The surface this binder covers on bacterial ribosome hibernation promoting factor is made of helices and the loops and strands beside them. It offers tyrosine rings and small nonpolar patches to lean against, along with several acidic side chains. The binder is an 86-residue miniprotein that meets it mainly through its second and third helices.

Target sequence: MQIEISGQNIEVTQALRAYVTEKTDRLVRHFDNLISAHFVLRLEKLEHFAEGTVSVGGRTNPLHADAVAEDMYAAIDALIDKLDRQVRRHKDKVTDHRASRPEKAD

Starting binder: MSEEEREKFIKEFNEFLAKKKKEADEWLKKIGASPKSRAMFEDLLYQIKNFAIYKMDSYSIEEVMEIADRRLKRMKKRIEEREKEQ

This is the structural model for those sequences.
């Protein structure tokens, strides 16, 4: 999976890159149809914003979420939770289609 | 804010951060934290230092220390959760 991370008014350190990558890899482990992700980490005043866009195989429109928190690690946690819920809903939708087919499907 | 006031702020805040780093190193060793967890804590200290320098004209050193303590406490909880998952 391709992961891109950019920063606005914040230095994207190796620790932040590793944190985002590790959290995103957890999504990939549960949902192997994820193609790419692009994250924007932004600092404004006291607020840390994390925004993410995830491309999924079989979808025209990517999944998108954002979050805000007092620190960037907290913002990333909240963002990944939102993306995880969206990915789970997508997977459940695909699984429902497979489950409703005759028994030859997985 | 004068140049002298800036230097005093930076010196005092660096001493505060050095104390927090020493406390964190002891705690991370005690819980057997992974290198990645240690890197996260050190990165937060780095980010807090940059935040303090950026905000020293707008906030007192006490206000920045309080913000730092709150962020460090949250990171400690985050590391505890991460280490349980491993």
């Amino acid at each position: 999976m391709q992961i891109e991370i950019s920063g606005q008014n914040i230095e994207v350190t190796q620790a932040l890159r590793a944190y985002v990558t590790e959290k995103t890899d957890r999504l990939v482990r549960h949902f192997d149809n994820l193609i790419s992700a692009h994250f924007v980490l932004r600092l404004e005043k006291l607020e840390h914003f994390a925004e993410g866009t995830v491309s999924v195989g079989g979808r025209t429109n990517p999944l998108h979420a954002d979050a805000v928190a007092e620190d960037m690690y907290a913002a990333i946690d909240a963002l990944i939770d939102k993306l995880d819920r969206q990915v789970r809903r997508h997977k459940d939708k695909v699984t429902d289609h497979r489950a409703s087919r005759p028994e030859k499907a997985d | 804010m004068s140049e002298e006031e800036r230097e005093k702020f930076i010196k005092e805040f660096n001493e505060f951060l050095a104390k927090k780093k020493k406390e964190a190193d002891e705690w991370l060793k005690k819980i057997g934290a992974s290198p990645k967890s240690r890197a996260m804590f050190e990165d937060l200290l780095y980010q807090i230092k940059n935040f303090a320098i950026y905000k020293m004209d707008s906030y007192s050193i006490e206000e920045v220390m309080e913000i730092a303590d709150r962020r460090l406490k949250r990171m400690k909880k985050r590391i505890e959760e991460r280490e349980k998952e491993q």

Every structure and binding effect described here is a computational prediction, not a measurement. Each round makes a substitution in the template, meaning the best design so far, and is judged against it.

Round 1 tries Arg70→His, after which the binder is predicted to match the template in affinity. The arginine, on the binder's third helix, forms a salt bridge with target Glu70, and histidine makes a hydrogen bond to the same residue. A full charge pair seems unnecessary here. The template stays as it is.

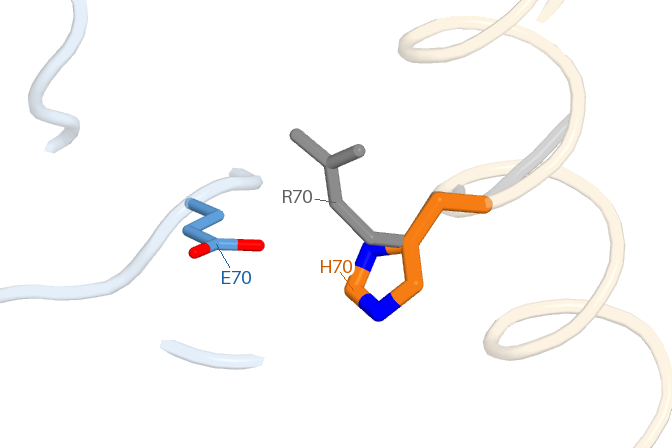
Arg70→His beside target Glu70, with the old side chain in gray, the new one in orange and the target in blue. Here and below, any dashes link polar atoms that lie close in one sampled model; the text goes by what most predictions agree on, which may be fewer bonds.

Round 2 evaluates Asn50→Asp, which neither helps nor hurts computed binding. Neither side chain at this second-helix position keeps steady contact with the target. Binder Met40 picks up a contact with target Tyr73 without evident benefit, and Asn50 remains.

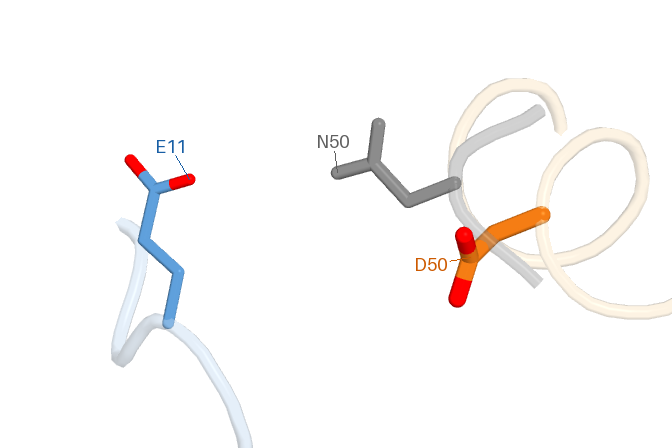
Asn50→Asp, shown with target Glu11.

In round 3, Arg70→Trp is classed as lowering predicted affinity. The variant cannot be placed reliably on the target, so what replaces the salt bridge to target Glu70 is unknown. Since histidine is tolerated, tryptophan's bulk is a likelier cause than the lost charge. The substitution is dropped.

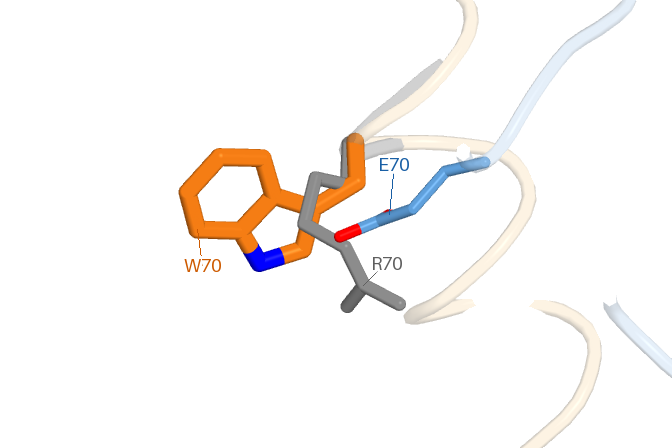
Arg70→Trp near target Glu70, with the variant overlaid on the template's pose.

With Asp43→Phe in round 4, modelled binding weakens sharply. From the second helix, the aspartate hydrogen-bonds to target Thr13 and Tyr73 and rests against Thr13 and Ala15. Phenylalanine cannot make those bonds and may crowd the site. No dependable bound arrangement emerges, and Asp43 stays.

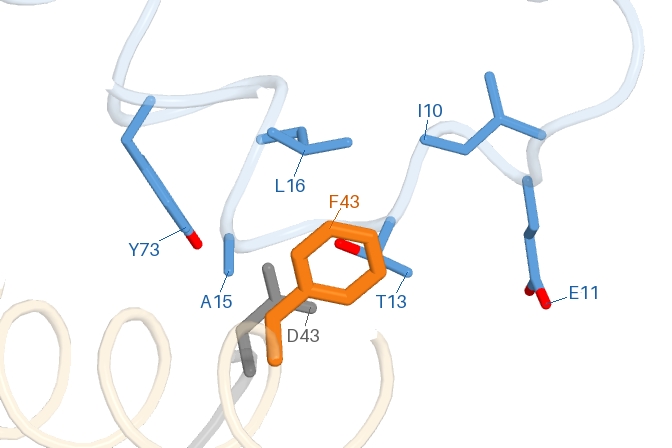
Asp43→Phe among target Ile10, Glu11, Thr13, Ala15, Leu16 and Tyr73.

Round 5 brings Arg82→Asp, which the prediction flags as probably making no difference. The third helix loses a salt bridge to target Glu22, and the aspartate finds no lasting partner, while binder Met40 gains contact with target Tyr73. The bridge may matter little, or the new contact may offset it. The template is unchanged.

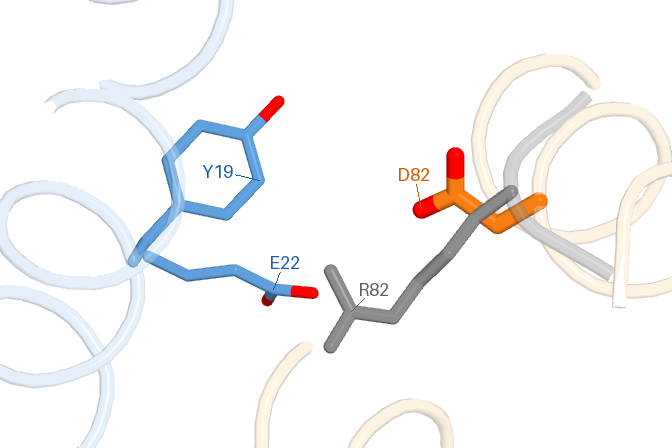
Arg82→Asp, shown with target Tyr19 and Glu22.

After Asp43→Ser in round 6, the binder is expected to lose a great deal of affinity. The model cannot settle on a placement for it, and the variant is discarded. Serine is small and polar, so crowding cannot explain both results at this position. The hydrogen bonds to target Thr13 and Tyr73 probably depend on the reach and geometry of the carboxylate.

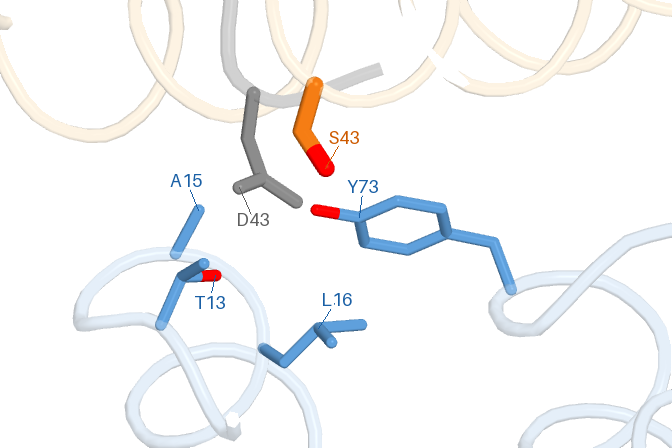
Asp43→Ser among target Thr13, Ala15, Leu16 and Tyr73.

Round 7 tests Arg70→Gly, which leaves predicted binding about level. Glycine has no side chain to offer target Glu70, and binder Met40 again meets target Tyr73. This adds to the case that the salt bridge is dispensable, though the template keeps its arginine.

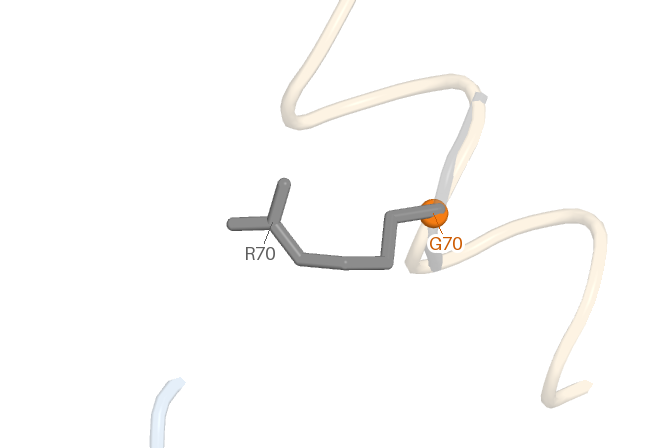
Arg70→Gly, with the old binder overlaid on the new pose and no target residue near enough to draw.

Round 8's substitution, Met75→Glu, is computed to be strongly affinity-reducing. The methionine, on the third helix, lies against target Tyr73, whereas the variant yields no trustworthy complex. A likely reason is the cost of pulling a charged group out of water to sit against an aromatic ring. Met75 stays.

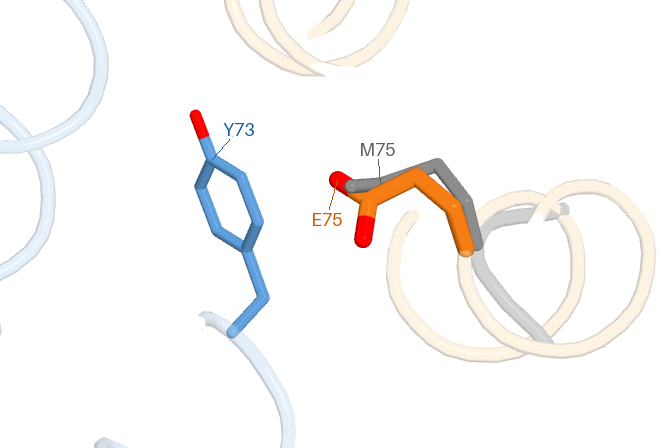
Met75→Glu beside target Tyr73, with the variant overlaid on the template's pose.

With Tyr54→Lys in round 9, predicted binding improves greatly. The tyrosine, on the second helix, has no stable partner, but lysine hydrogen-bonds to the backbone of target Asn9. Its flexible chain and amino tip seem well suited to reaching that loop. This variant becomes the template.

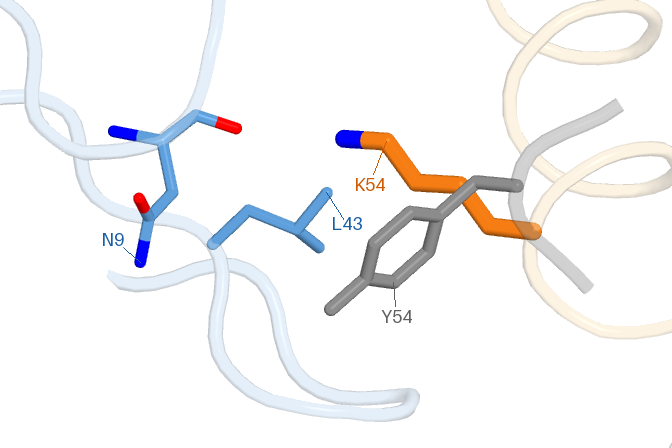
Tyr54→Lys, shown with target Asn9 and Leu43.

In round 10, Arg78→Tyr is flagged for a large predicted loss of affinity. This third-helix arginine lies against target Tyr19 and Tyr73 and forms a salt bridge with Asp77. Tyrosine touches and hydrogen-bonds to target Tyr19 but gives up the other partners. The site appears to want both a long side chain and a positive tip, and Arg78 is retained.

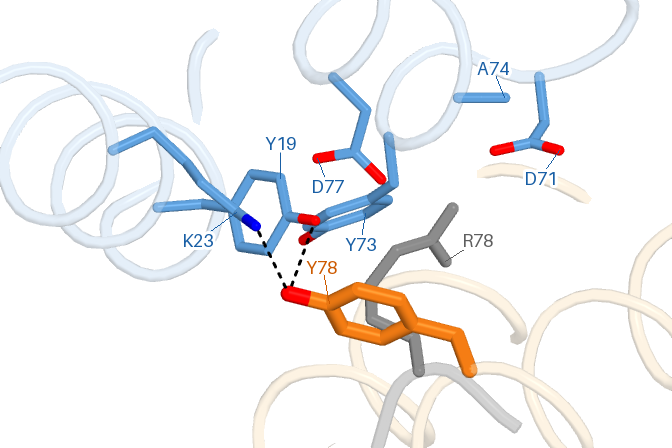
Arg78→Tyr among target Tyr19, Lys23, Asp71, Tyr73, Ala74 and Asp77.

After Phe51→Glu in round 11, the binder shows a computed gain in affinity. On the second helix, phenylalanine leans on target Leu46, while glutamate rests against Leu43 and hydrogen-bonds to His48. Binder Arg71 also gains a hydrogen bond to target His48 and packing against Glu70. A polar network around the histidine may be worth more than the old nonpolar contact. Glu51 joins Lys54 in the template.

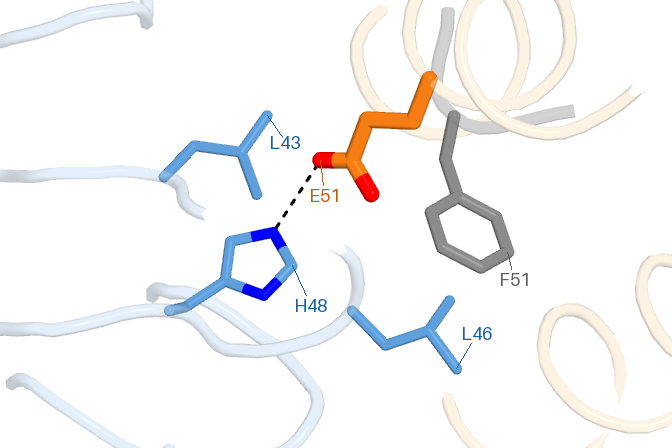
Phe51→Glu beside target Leu43, Leu46 and His48.

Round 12 evaluates Arg71→Gln, which hurts modelled binding. From the third helix, glutamine preserves the hydrogen bond to the backbone of target Glu70 and the contact with Asp71. It loses the bond to target His48 and the packing on Glu70. Shorter reach or the missing positive charge beside this acidic loop could be responsible. Arg71 stays.

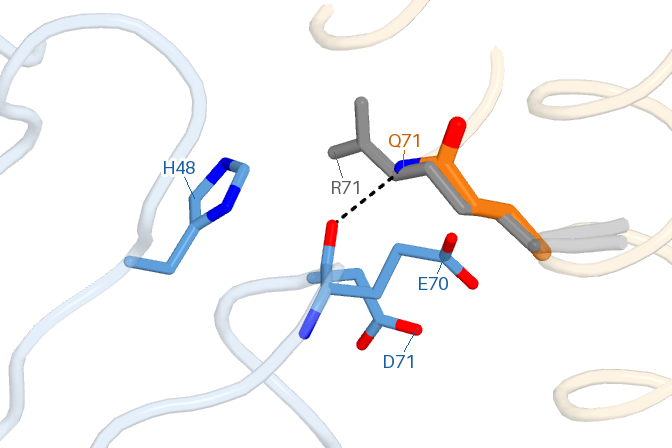
Arg71→Gln beside target His48, Glu70 and Asp71.

Round 13's Glu51→Ser ranks as affinity-reducing in the prediction. Serine holds neither target Leu43 nor His48, and binder Arg71 stops packing against target Glu70. This suggests that glutamate contributes something of its own, beyond removing the phenylalanine ring, and the template keeps it.

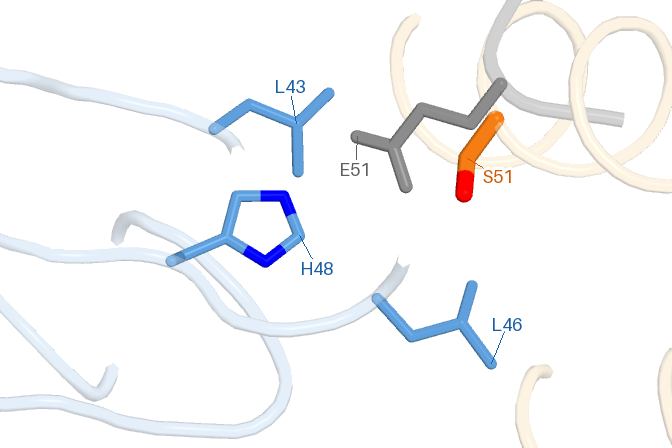
Glu51→Ser beside target Leu43, Leu46 and His48.

With Gln47→Met in round 14, computed binding falls steeply. The second-helix glutamine sits against target Ile10, but methionine contacts Tyr73 instead, and binder Lys54 loses its bond to the backbone of target Asn9. Glutamine may help hold the helix against that loop. It stays in place.

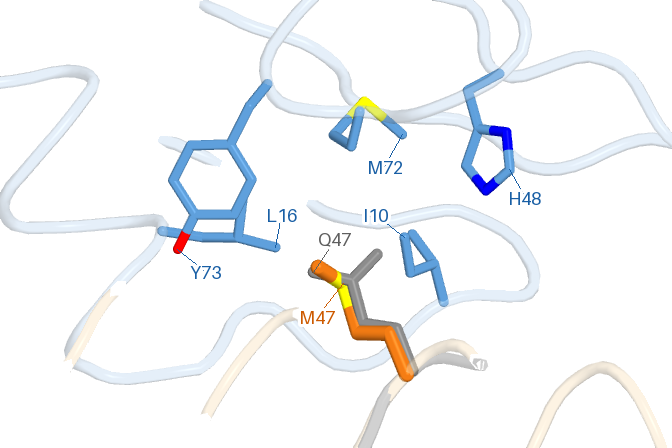
Gln47→Met among target Ile10, Leu16, His48, Met72 and Tyr73.

For Met75→Trp in round 15, the prediction signals a large affinity loss. Methionine's contact with target Tyr73 gives way to a complex too uncertain to interpret. With both glutamate and tryptophan faring badly, the position seems to need a side chain that is nonpolar and also slim or flexible. Met75 is kept.

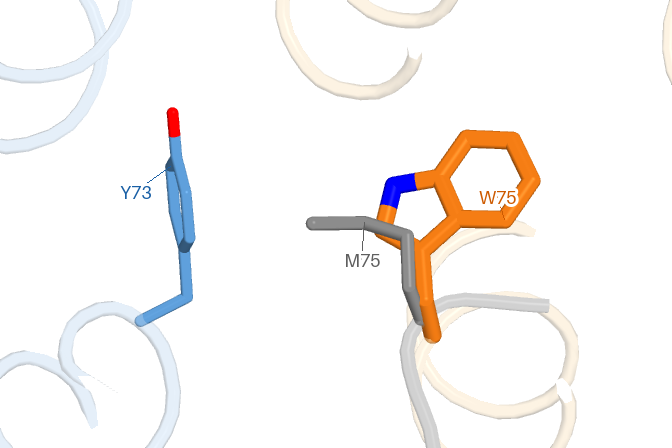
Met75→Trp beside target Tyr73.

After Leu44→Glu in round 16, the binder is predicted to gain affinity. The second-helix leucine only grazes target Asp71, and glutamate puts a negative charge close to it, which would ordinarily be unfavorable. Binder Arg78 gains a salt bridge to that aspartate, while binder Arg71 loses its contacts with target His48 and Glu70. These mixed changes do not clearly explain the gain. Glu44 is carried forward.

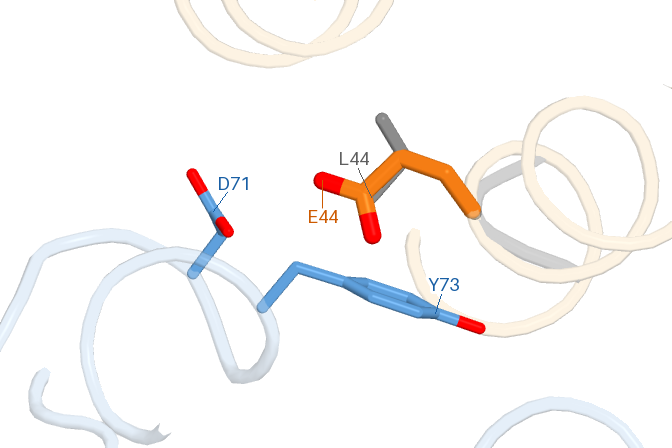
Leu44→Glu beside target Asp71 and Tyr73.

Round 17 tests Ala39→Ile, which has little effect on expected binding. Both side chains merely brush target Ala15 from the second helix. Binder Met40 gains contact with target Tyr73, and binder Lys36 loses a salt bridge to target Glu22. The extra bulk seems to buy nothing overall, and Ala39 remains.

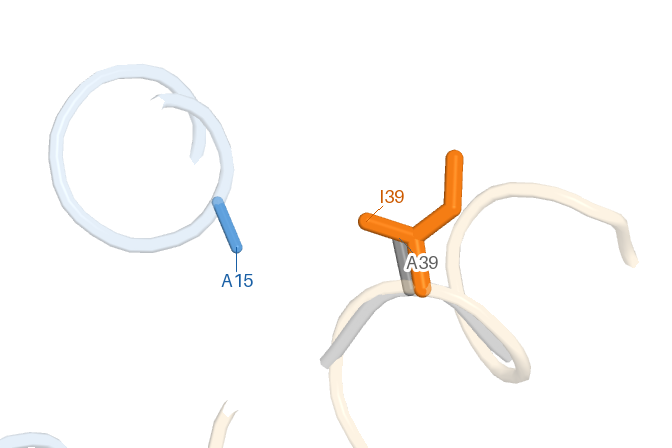
Ala39→Ile beside target Ala15.

The best design overall carries Leu44→Glu + Phe51→Glu + Tyr54→Lys. It is predicted to bind far better than the start, and its interface is modelled with confidence.

Final binder: MSEEEREKFIKEFNEFLAKKKKEADEWLKKIGASPKSRAMFEDELYQIKNEAIKKMDSYSIEEVMEIADRRLKRMKKRIEEREKEQ

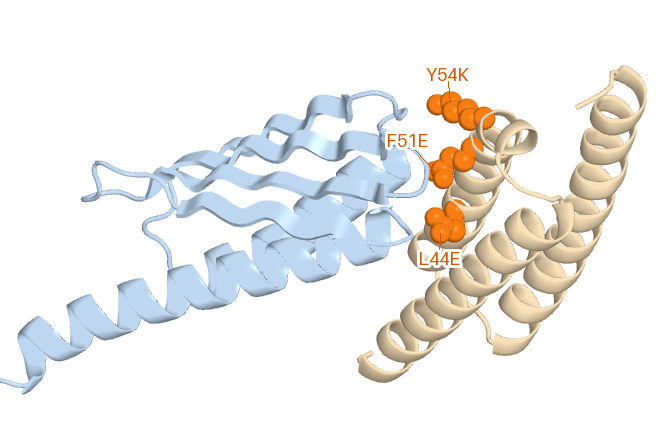
The final complex, with the target in pale blue, the binder in pale orange and the side chains that differ from the start as orange spheres.

The predictions favor a binder anchored around target Tyr73. On the binder, that means aspartate at 43 to hydrogen-bond with it and Thr13, a flexible nonpolar methionine at 75 against its ring, and arginine at 78 to span target Tyr19, Tyr73 and the nearby aspartates. Along the second helix, they favor Gln47 and Lys54 facing the target loop from Asn9 to Glu11, and Glu51 reaching target His48. Beside the target's acidic loop, binder Arg71 is preferred to glutamine and Glu44 to leucine, the latter for unclear reasons.

Binder positions 39, 50, 70 and 82 look more forgiving, apart from tryptophan at 70. The largest predicted losses mark what to avoid: removing the carboxylate at 43, putting an acid or a bulky ring at 75, trading Arg78 for tyrosine, or replacing Gln47 with methionine.